Researcher: The target is the SAP domain-containing protein from Echinostomatoidea.

Target sequence: MNRGSDFEEYRALILRCKRPAELDKLIKSTDLPRGGLKQDLQLRLISYLDQEPPDAFLNSLNDLLLRQKNSADCSRLSPAE

Starting nanobody, numbered sequentially: QVQLVESGGGVVQPGRSLRLSCAASGSNFVVHSMGWYRQAPGKQRELVASINFHIDKTNYADSVKGRFTISRDNSKNTMYLQMNSLKPEDTAVYYCYATVYLIEGGILGGRDDYWGQGTQVTVSS

Co-folded model of the target and the binder:
Amino acid sequence: MNRGSDFEEYRALILRCKRPAELDKLIKSTDLPRGGLKQDLQLRLISYLDQEPPDAFLNSLNDLLLRQKNSADCSRLSPAE
Amino acid sequence: QVQLVESGGGVVQPGRSLRLSCAASGSNFVVHSMGWYRQAPGKQRELVASINFHIDKTNYADSVKGRFTISRDNSKNTMYLQMNSLKPEDTAVYYCYATVYLIEGGILGGRDDYWGQGTQVTVSS
Repeated sequence: MNRGSDFEEYRALILRCKRPAELDKLIKSTDLPRGGLKQDLQLRLISYLDQEPPDAFLNSLNDLLLRQKNSADCSRLSPAE
Repeated sequence: QVQLVESGGGVVQPGRSLRLSCAASGSNFVVHSMGWYRQAPGKQRELVASINFHIDKTNYADSVKGRFTISRDNSKNTMYLQMNSLKPEDTAVYYCYATVYLIEGGILGGRDDYWGQGTQVTVSS
């Protein structure tokens, strides 16, 4: 299990993403199966995150995080607490 | 709520096999991962094996590698532990453990953990 706030923020990003196209983009950067419902994609991506994914995937997550801050399409949990 | 139902424990001779099952039942949840822990008298509970339900990832304690195999059937929310070449040292209560995501309003919600009641495995000559 990863430590630190980056893991929690990425998990929240995946869980709260409202746009299937963004989840599709993330999963296409992996060797994971691509079919199924939004929830199937979310669970695969969260599970993949737990397995020390490559920097390219983390970079894709960071790009999505930046787009989330500029869009209402993906909700983001605040770390201000 | 989620309930874990274990089965398959028993008494066997050394060198024999057992197969444990654990099914997660209830409503409004999705299994994230499951695992088997065991506890022998006077010892701490230890991880035996775990399996992710969404990617191809398993973990095993060193003491059981090569002898035990964990598997899953997602359509039944069930995991299995095939225990081969059993030794007296494997005698313990085996507990099912699951991490789930609750479904709240049709979407994935909170993460929650559940334990089974335990099933006794006794390996004796």

Modeller: Every structure and binding outcome here is a prediction from a modelled interface, not a measurement.

Researcher: What do Y101W and R111Y do in CDR3?

Modeller: Together they are predicted to impair binding. Binder Tyr101 originally rests against target Leu43, and binder Arg111 lies near the similarly charged target Arg11. Removing that repulsion might seem helpful, but the candidate has no reliable bound model, and neither mutation can be blamed alone.

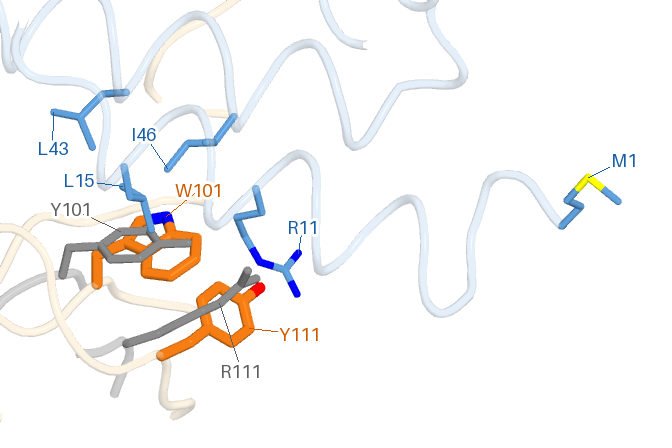
Y101W and R111Y near target Arg11, Leu15, Leu43 and Ile46, with old side chains gray, new ones orange and target residues blue. Here and below, any dashes link polar atoms that lie close in one sampled model; the text follows the consensus of the predictions, so the two can differ.

Researcher: What about N52L in CDR2?

Modeller: Predicted binding is about the same. Binder Asn52 hydrogen-bonds to target Ser47, whereas leucine lies against Ser47 and Gln51. Other contacts come and go, so gains may offset losses. The starting design remains the incumbent, our best so far.

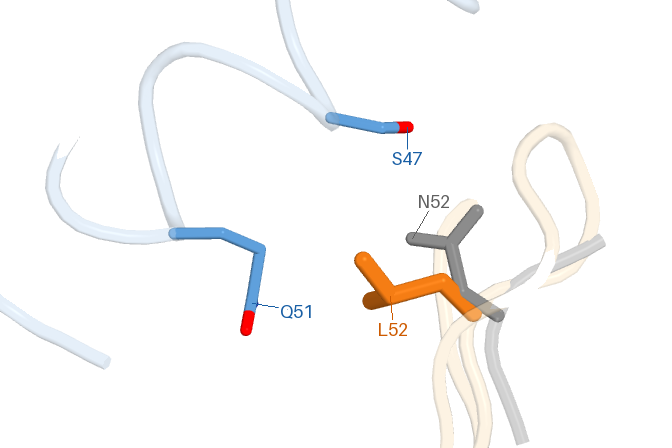
N52L beside target Ser47 and Gln51.

Researcher: And V30T, N52Y and L108G, one in each CDR?

Modeller: This candidate is predicted to impair binding and cannot be placed reliably. In the incumbent, Val30 touches target Leu43, while Leu108 nestles among target Leu15, Gln39, Gln42 and Leu43. Glycine removes that hydrophobic side chain, a plausible cost, though the polar threonine or bulky tyrosine could contribute.

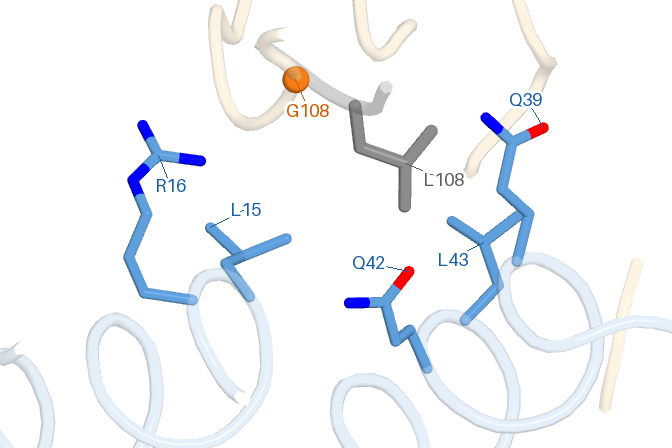
L108G laid onto the earlier pose, with target Leu15, Arg16, Gln39, Gln42 and Leu43.

Researcher: How do I107E and D112S fare in CDR3?

Modeller: They are predicted to improve binding, and both enter the incumbent. Binder Ile107 only grazes target Gln39, but glutamate forms a salt bridge with target Lys38. Binder position 112 has no lasting contact either way. The charge pair is the likelier explanation, although it is not tested alone.

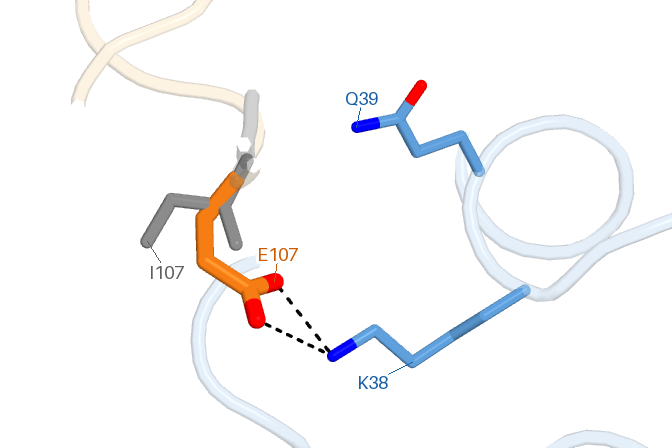
I107E beside target Lys38 and Gln39.

Researcher: What happens with I55P in CDR2 and G106E in CDR3?

Modeller: The pair is predicted to impair binding severely. The incumbent's Ile55 leans on target Ser47, and its Gly106 backbone hydrogen-bonds to target Gln39. Adding proline and replacing glycine both restrict the backbone and might distort the loops, but there is no dependable complex to confirm it.

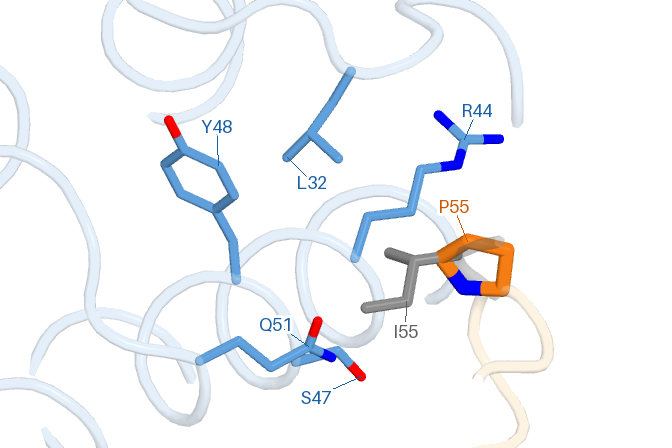
I55P among target Leu32, Arg44, Ser47, Tyr48 and Gln51.

Researcher: And V30I in CDR1?

Modeller: It leaves predicted binding essentially unchanged and is not kept. Isoleucine preserves valine's contact with target Leu43 and also reaches Gln39, so the extra carbon seems to fit without adding much.

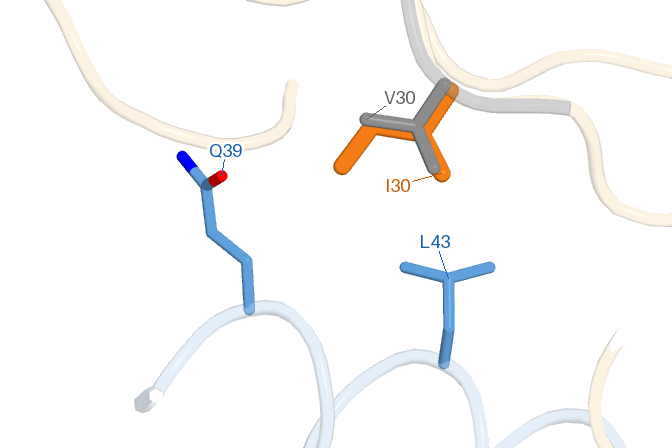
V30I beside target Gln39 and Leu43.

Researcher: What about I55V, E107S and L108E?

Modeller: These are predicted to impair binding greatly, leaving no trustworthy bound arrangement. Valine shortens the side chain facing target Ser47, serine cannot keep the salt bridge to target Lys38, and glutamate brings charge where leucine meets target Leu15 and Leu43. Burying a charge is usually costly, but the effects cannot be separated.

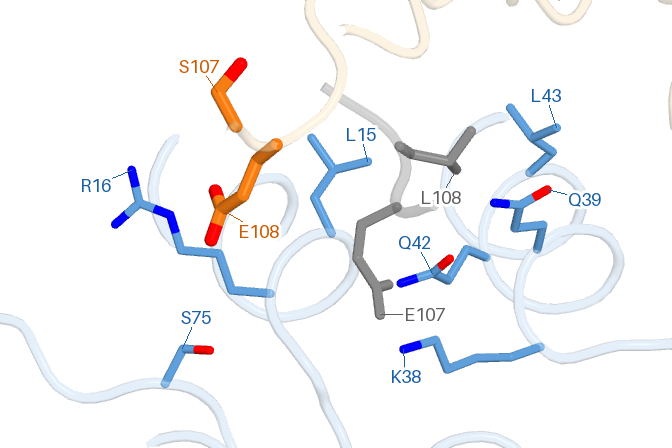
L108E and E107S laid onto the earlier pose, with target Leu15, Lys38, Gln39, Gln42 and Leu43.

Researcher: How about H32N in CDR1, with I55L?

Modeller: Binding is predicted to hold steady, so the incumbent stays. Binder Asn32 hydrogen-bonds to target Ser47 just as histidine does. Binder Leu55 still meets Ser47 and adds target Arg44. Both mutations appear to preserve the existing chemistry.

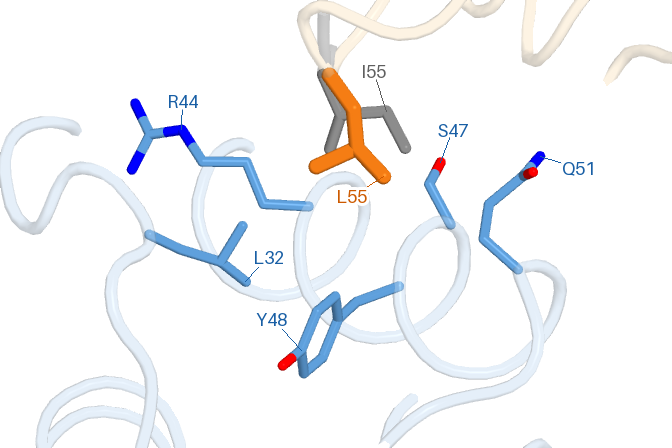
I55L among target Leu32, Arg44, Ser47, Tyr48 and Gln51.

Researcher: And H32I?

Modeller: This mutation is predicted to improve binding greatly, and it is carried forward. Histidine's hydrogen bond to target Ser47 gives way to glancing contacts with Leu43, Ser47 and Asp50. Elsewhere, binder Ile55 gains target Arg44, binder Asn59 hydrogen-bonds to target Gln51, and binder Arg111 settles against target Arg11. Binder Tyr101, Gly106 and Leu108 lose contacts with target Leu43, Gln39 and Gln42, respectively. Isoleucine's own light contacts hardly explain the gain; it may let the loops seat differently.

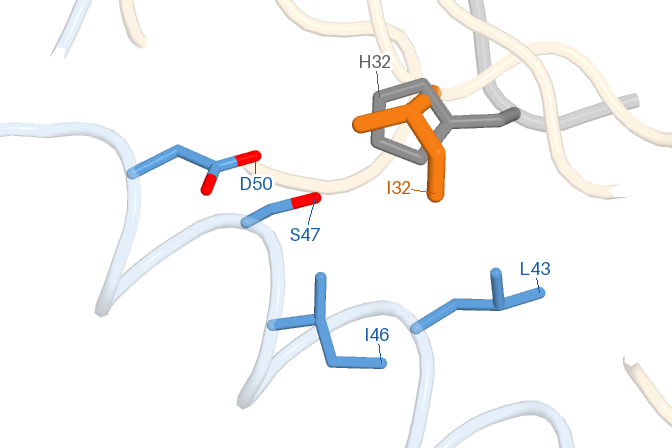
H32I near target Leu43, Ile46, Ser47 and Asp50.

Researcher: What do S33T, N59S and T99M do, across the three CDRs?

Modeller: They are predicted to impair binding. The shorter serine at binder position 59 loses the hydrogen bond to target Gln51, which may be the cost. Binder position 33 still has no stable contact, and position 99 goes from none to merely brushing target Asp50.

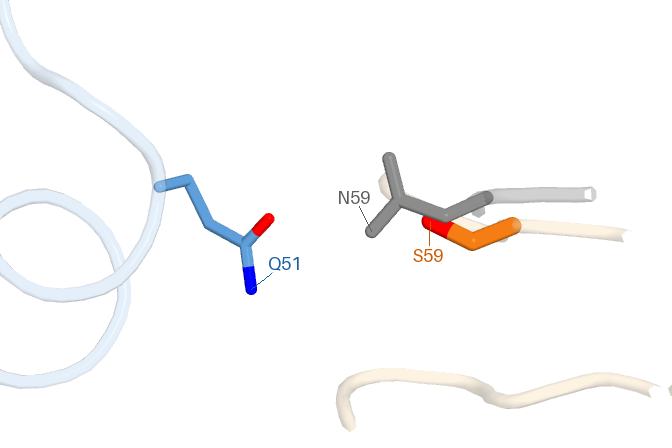
N59S beside target Gln51.

Researcher: And S33D in CDR1 with I103T in CDR3?

Modeller: No real change in binding is predicted, and neither is retained. Neither original residue engages the target steadily, nor does the new threonine. Binder Asp33 approaches the similarly charged target Asp50, with no evident net penalty.

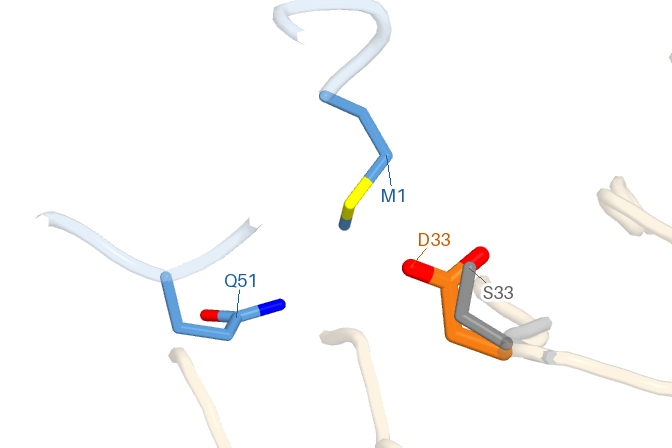
S33D with target Met1 and Gln51.

Researcher: How do S33G, H54N and R111S fare?

Modeller: The combination is predicted to impair binding sharply, and its placement is uncertain. In the incumbent, His54 in CDR2 touches target Leu43, while Arg111 lies against target Arg11 and now forms a salt bridge with target Asp50. Smaller replacements could forfeit these contacts, and glycine might loosen CDR1.

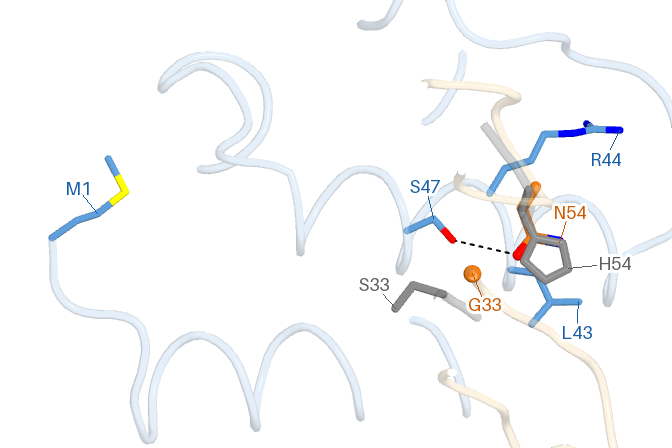
H54N and S33G with target Leu43, Arg44 and Ser47.

Researcher: What about V30I with L102Y and G110T in CDR3?

Modeller: The trio is predicted to improve binding and becomes the incumbent. Binder Ile30 meets target Leu43 as valine does, and binder positions 102 and 110 have no persistent contact before or after. The contacts do not explain the gain. V30I alone is neutral in an earlier background, so no single mutation can take credit.

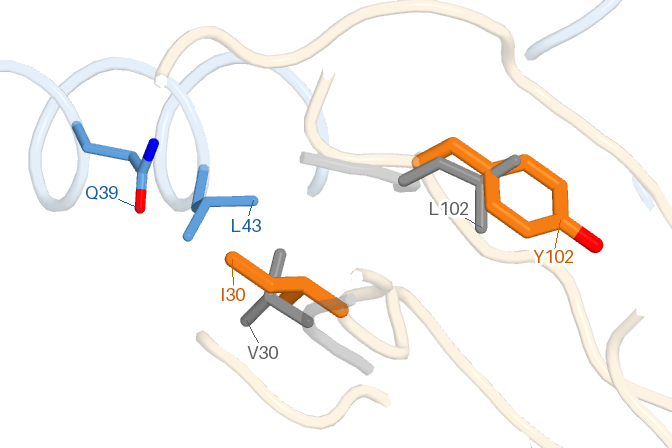
V30I and L102Y with target Gln39 and Leu43.

Researcher: And I30A with T99F?

Modeller: This candidate is predicted to impair binding substantially. Alanine still touches target Leu43, and phenylalanine, like threonine, finds no steady partner. Binder Ile55 trades target Arg44 for Gln51, binder Asn59 loses its hydrogen bond to Gln51, and binder Leu108 regains target Gln42. The altered side-chain sizes may shift how the nanobody sits.

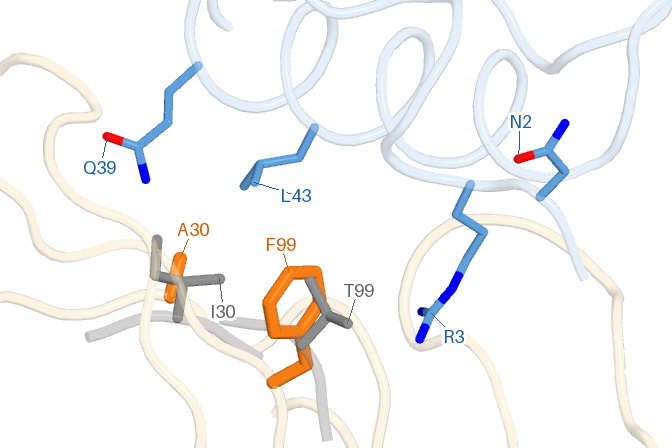
I30A and T99F with target Asn2, Arg3, Gln39 and Leu43.

Researcher: What happens with L108G, G109N and R111A?

Modeller: These CDR3 mutations are predicted to impair binding heavily, and no convincing complex emerges. They remove the leucine that meets target Leu15, Gln39 and Leu43, along with the arginine that pairs with target Asp50. Binder Gly109 only skims Leu15, though asparagine might crowd it. Any of these could matter.

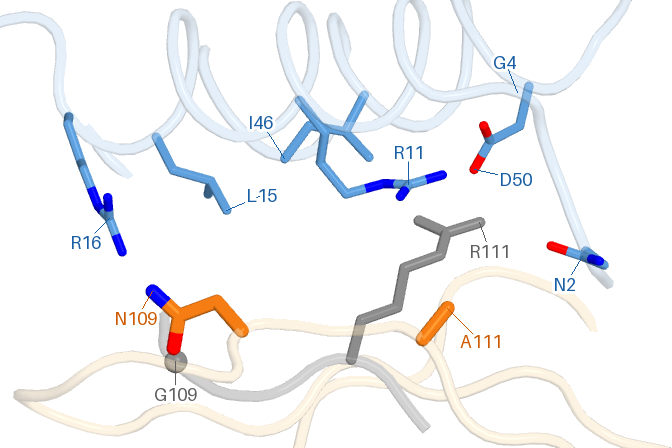
R111A and G109N near target Arg11, Leu15, Arg16, Ile46 and Asp50.

Researcher: And R111S alone?

Modeller: By itself, it is predicted to impair binding. Serine hydrogen-bonds to target Arg3 but gives up the Asp50 salt bridge and the contact with Arg11. Those interactions apparently outweigh any repulsion between the two arginines.

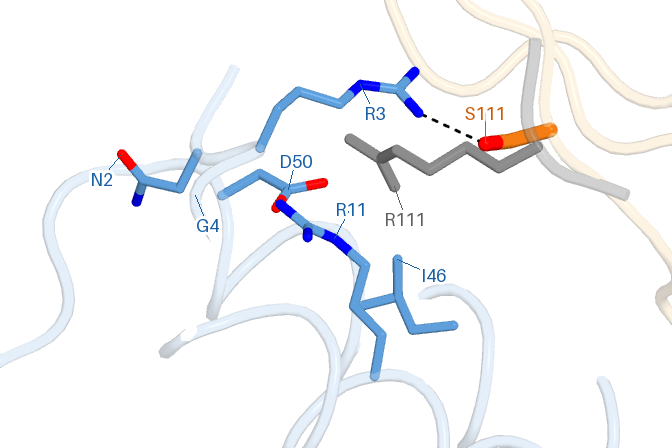
R111S near target Arg3, Arg11, Ile46 and Asp50.

Researcher: How about N52H?

Modeller: Histidine here is predicted to impair binding. It touches target Gln51 but loses asparagine's hydrogen bond to target Ser47. Leucine also loses that bond, without a net penalty in the starting design, yet stays against Ser47. Keeping some contact there may matter more than the bond itself.

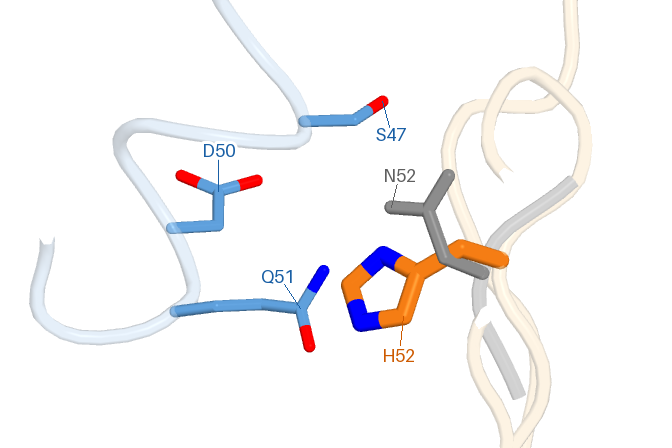
N52H near target Ser47, Asp50 and Gln51.

Researcher: Which design comes out best overall?

Modeller: The incumbent carrying V30I, H32I, L102Y, I107E, G110T and D112S. It is predicted to bind far better than the start, with moderate confidence in its interface.

Final sequence: QVQLVESGGGVVQPGRSLRLSCAASGSNFIVISMGWYRQAPGKQRELVASINFHIDKTNYADSVKGRFTISRDNSKNTMYLQMNSLKPEDTAVYYCYATVYYIEGGELGTRSDYWGQGTQVTVSS

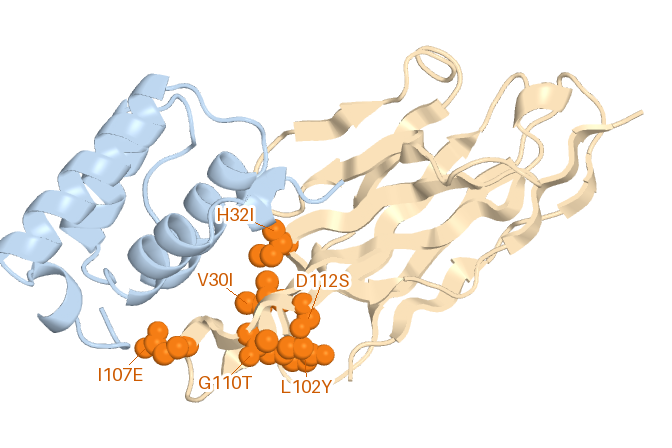
The final complex, with the target pale blue, the binder pale orange and side chains that differ from the start as orange spheres.

Researcher: What does this target want from a binder?

Modeller: The predictions favor hydrophobic and aromatic cover over its helical face. Binder Ile30, His54 and Leu108 gather around target Leu43, binder Tyr101 meets target Leu15 and Ile46, and binder Ile55 meets target Leu32, Arg44 and Ser47. Isoleucine at binder position 32 gives the clearest predicted gain from one mutation.

They also favor complementary polar groups around that patch. Binder Glu107 pairs with target Lys18 and Lys38, and binder Arg111 with target Asp50. In CDR2, Asn52 hydrogen-bonds to target Ser47, while Asn59 hydrogen-bonds to target Gln51 and Lys57 rests against it.

The predictions disfavor serine at binder position 111 and histidine at 52. Less certainly, because these mutations come in groups, they argue against glycine or glutamate at 108, proline at 55, replacing Gly106, and shrinking the side chains at 30, 54 or 59.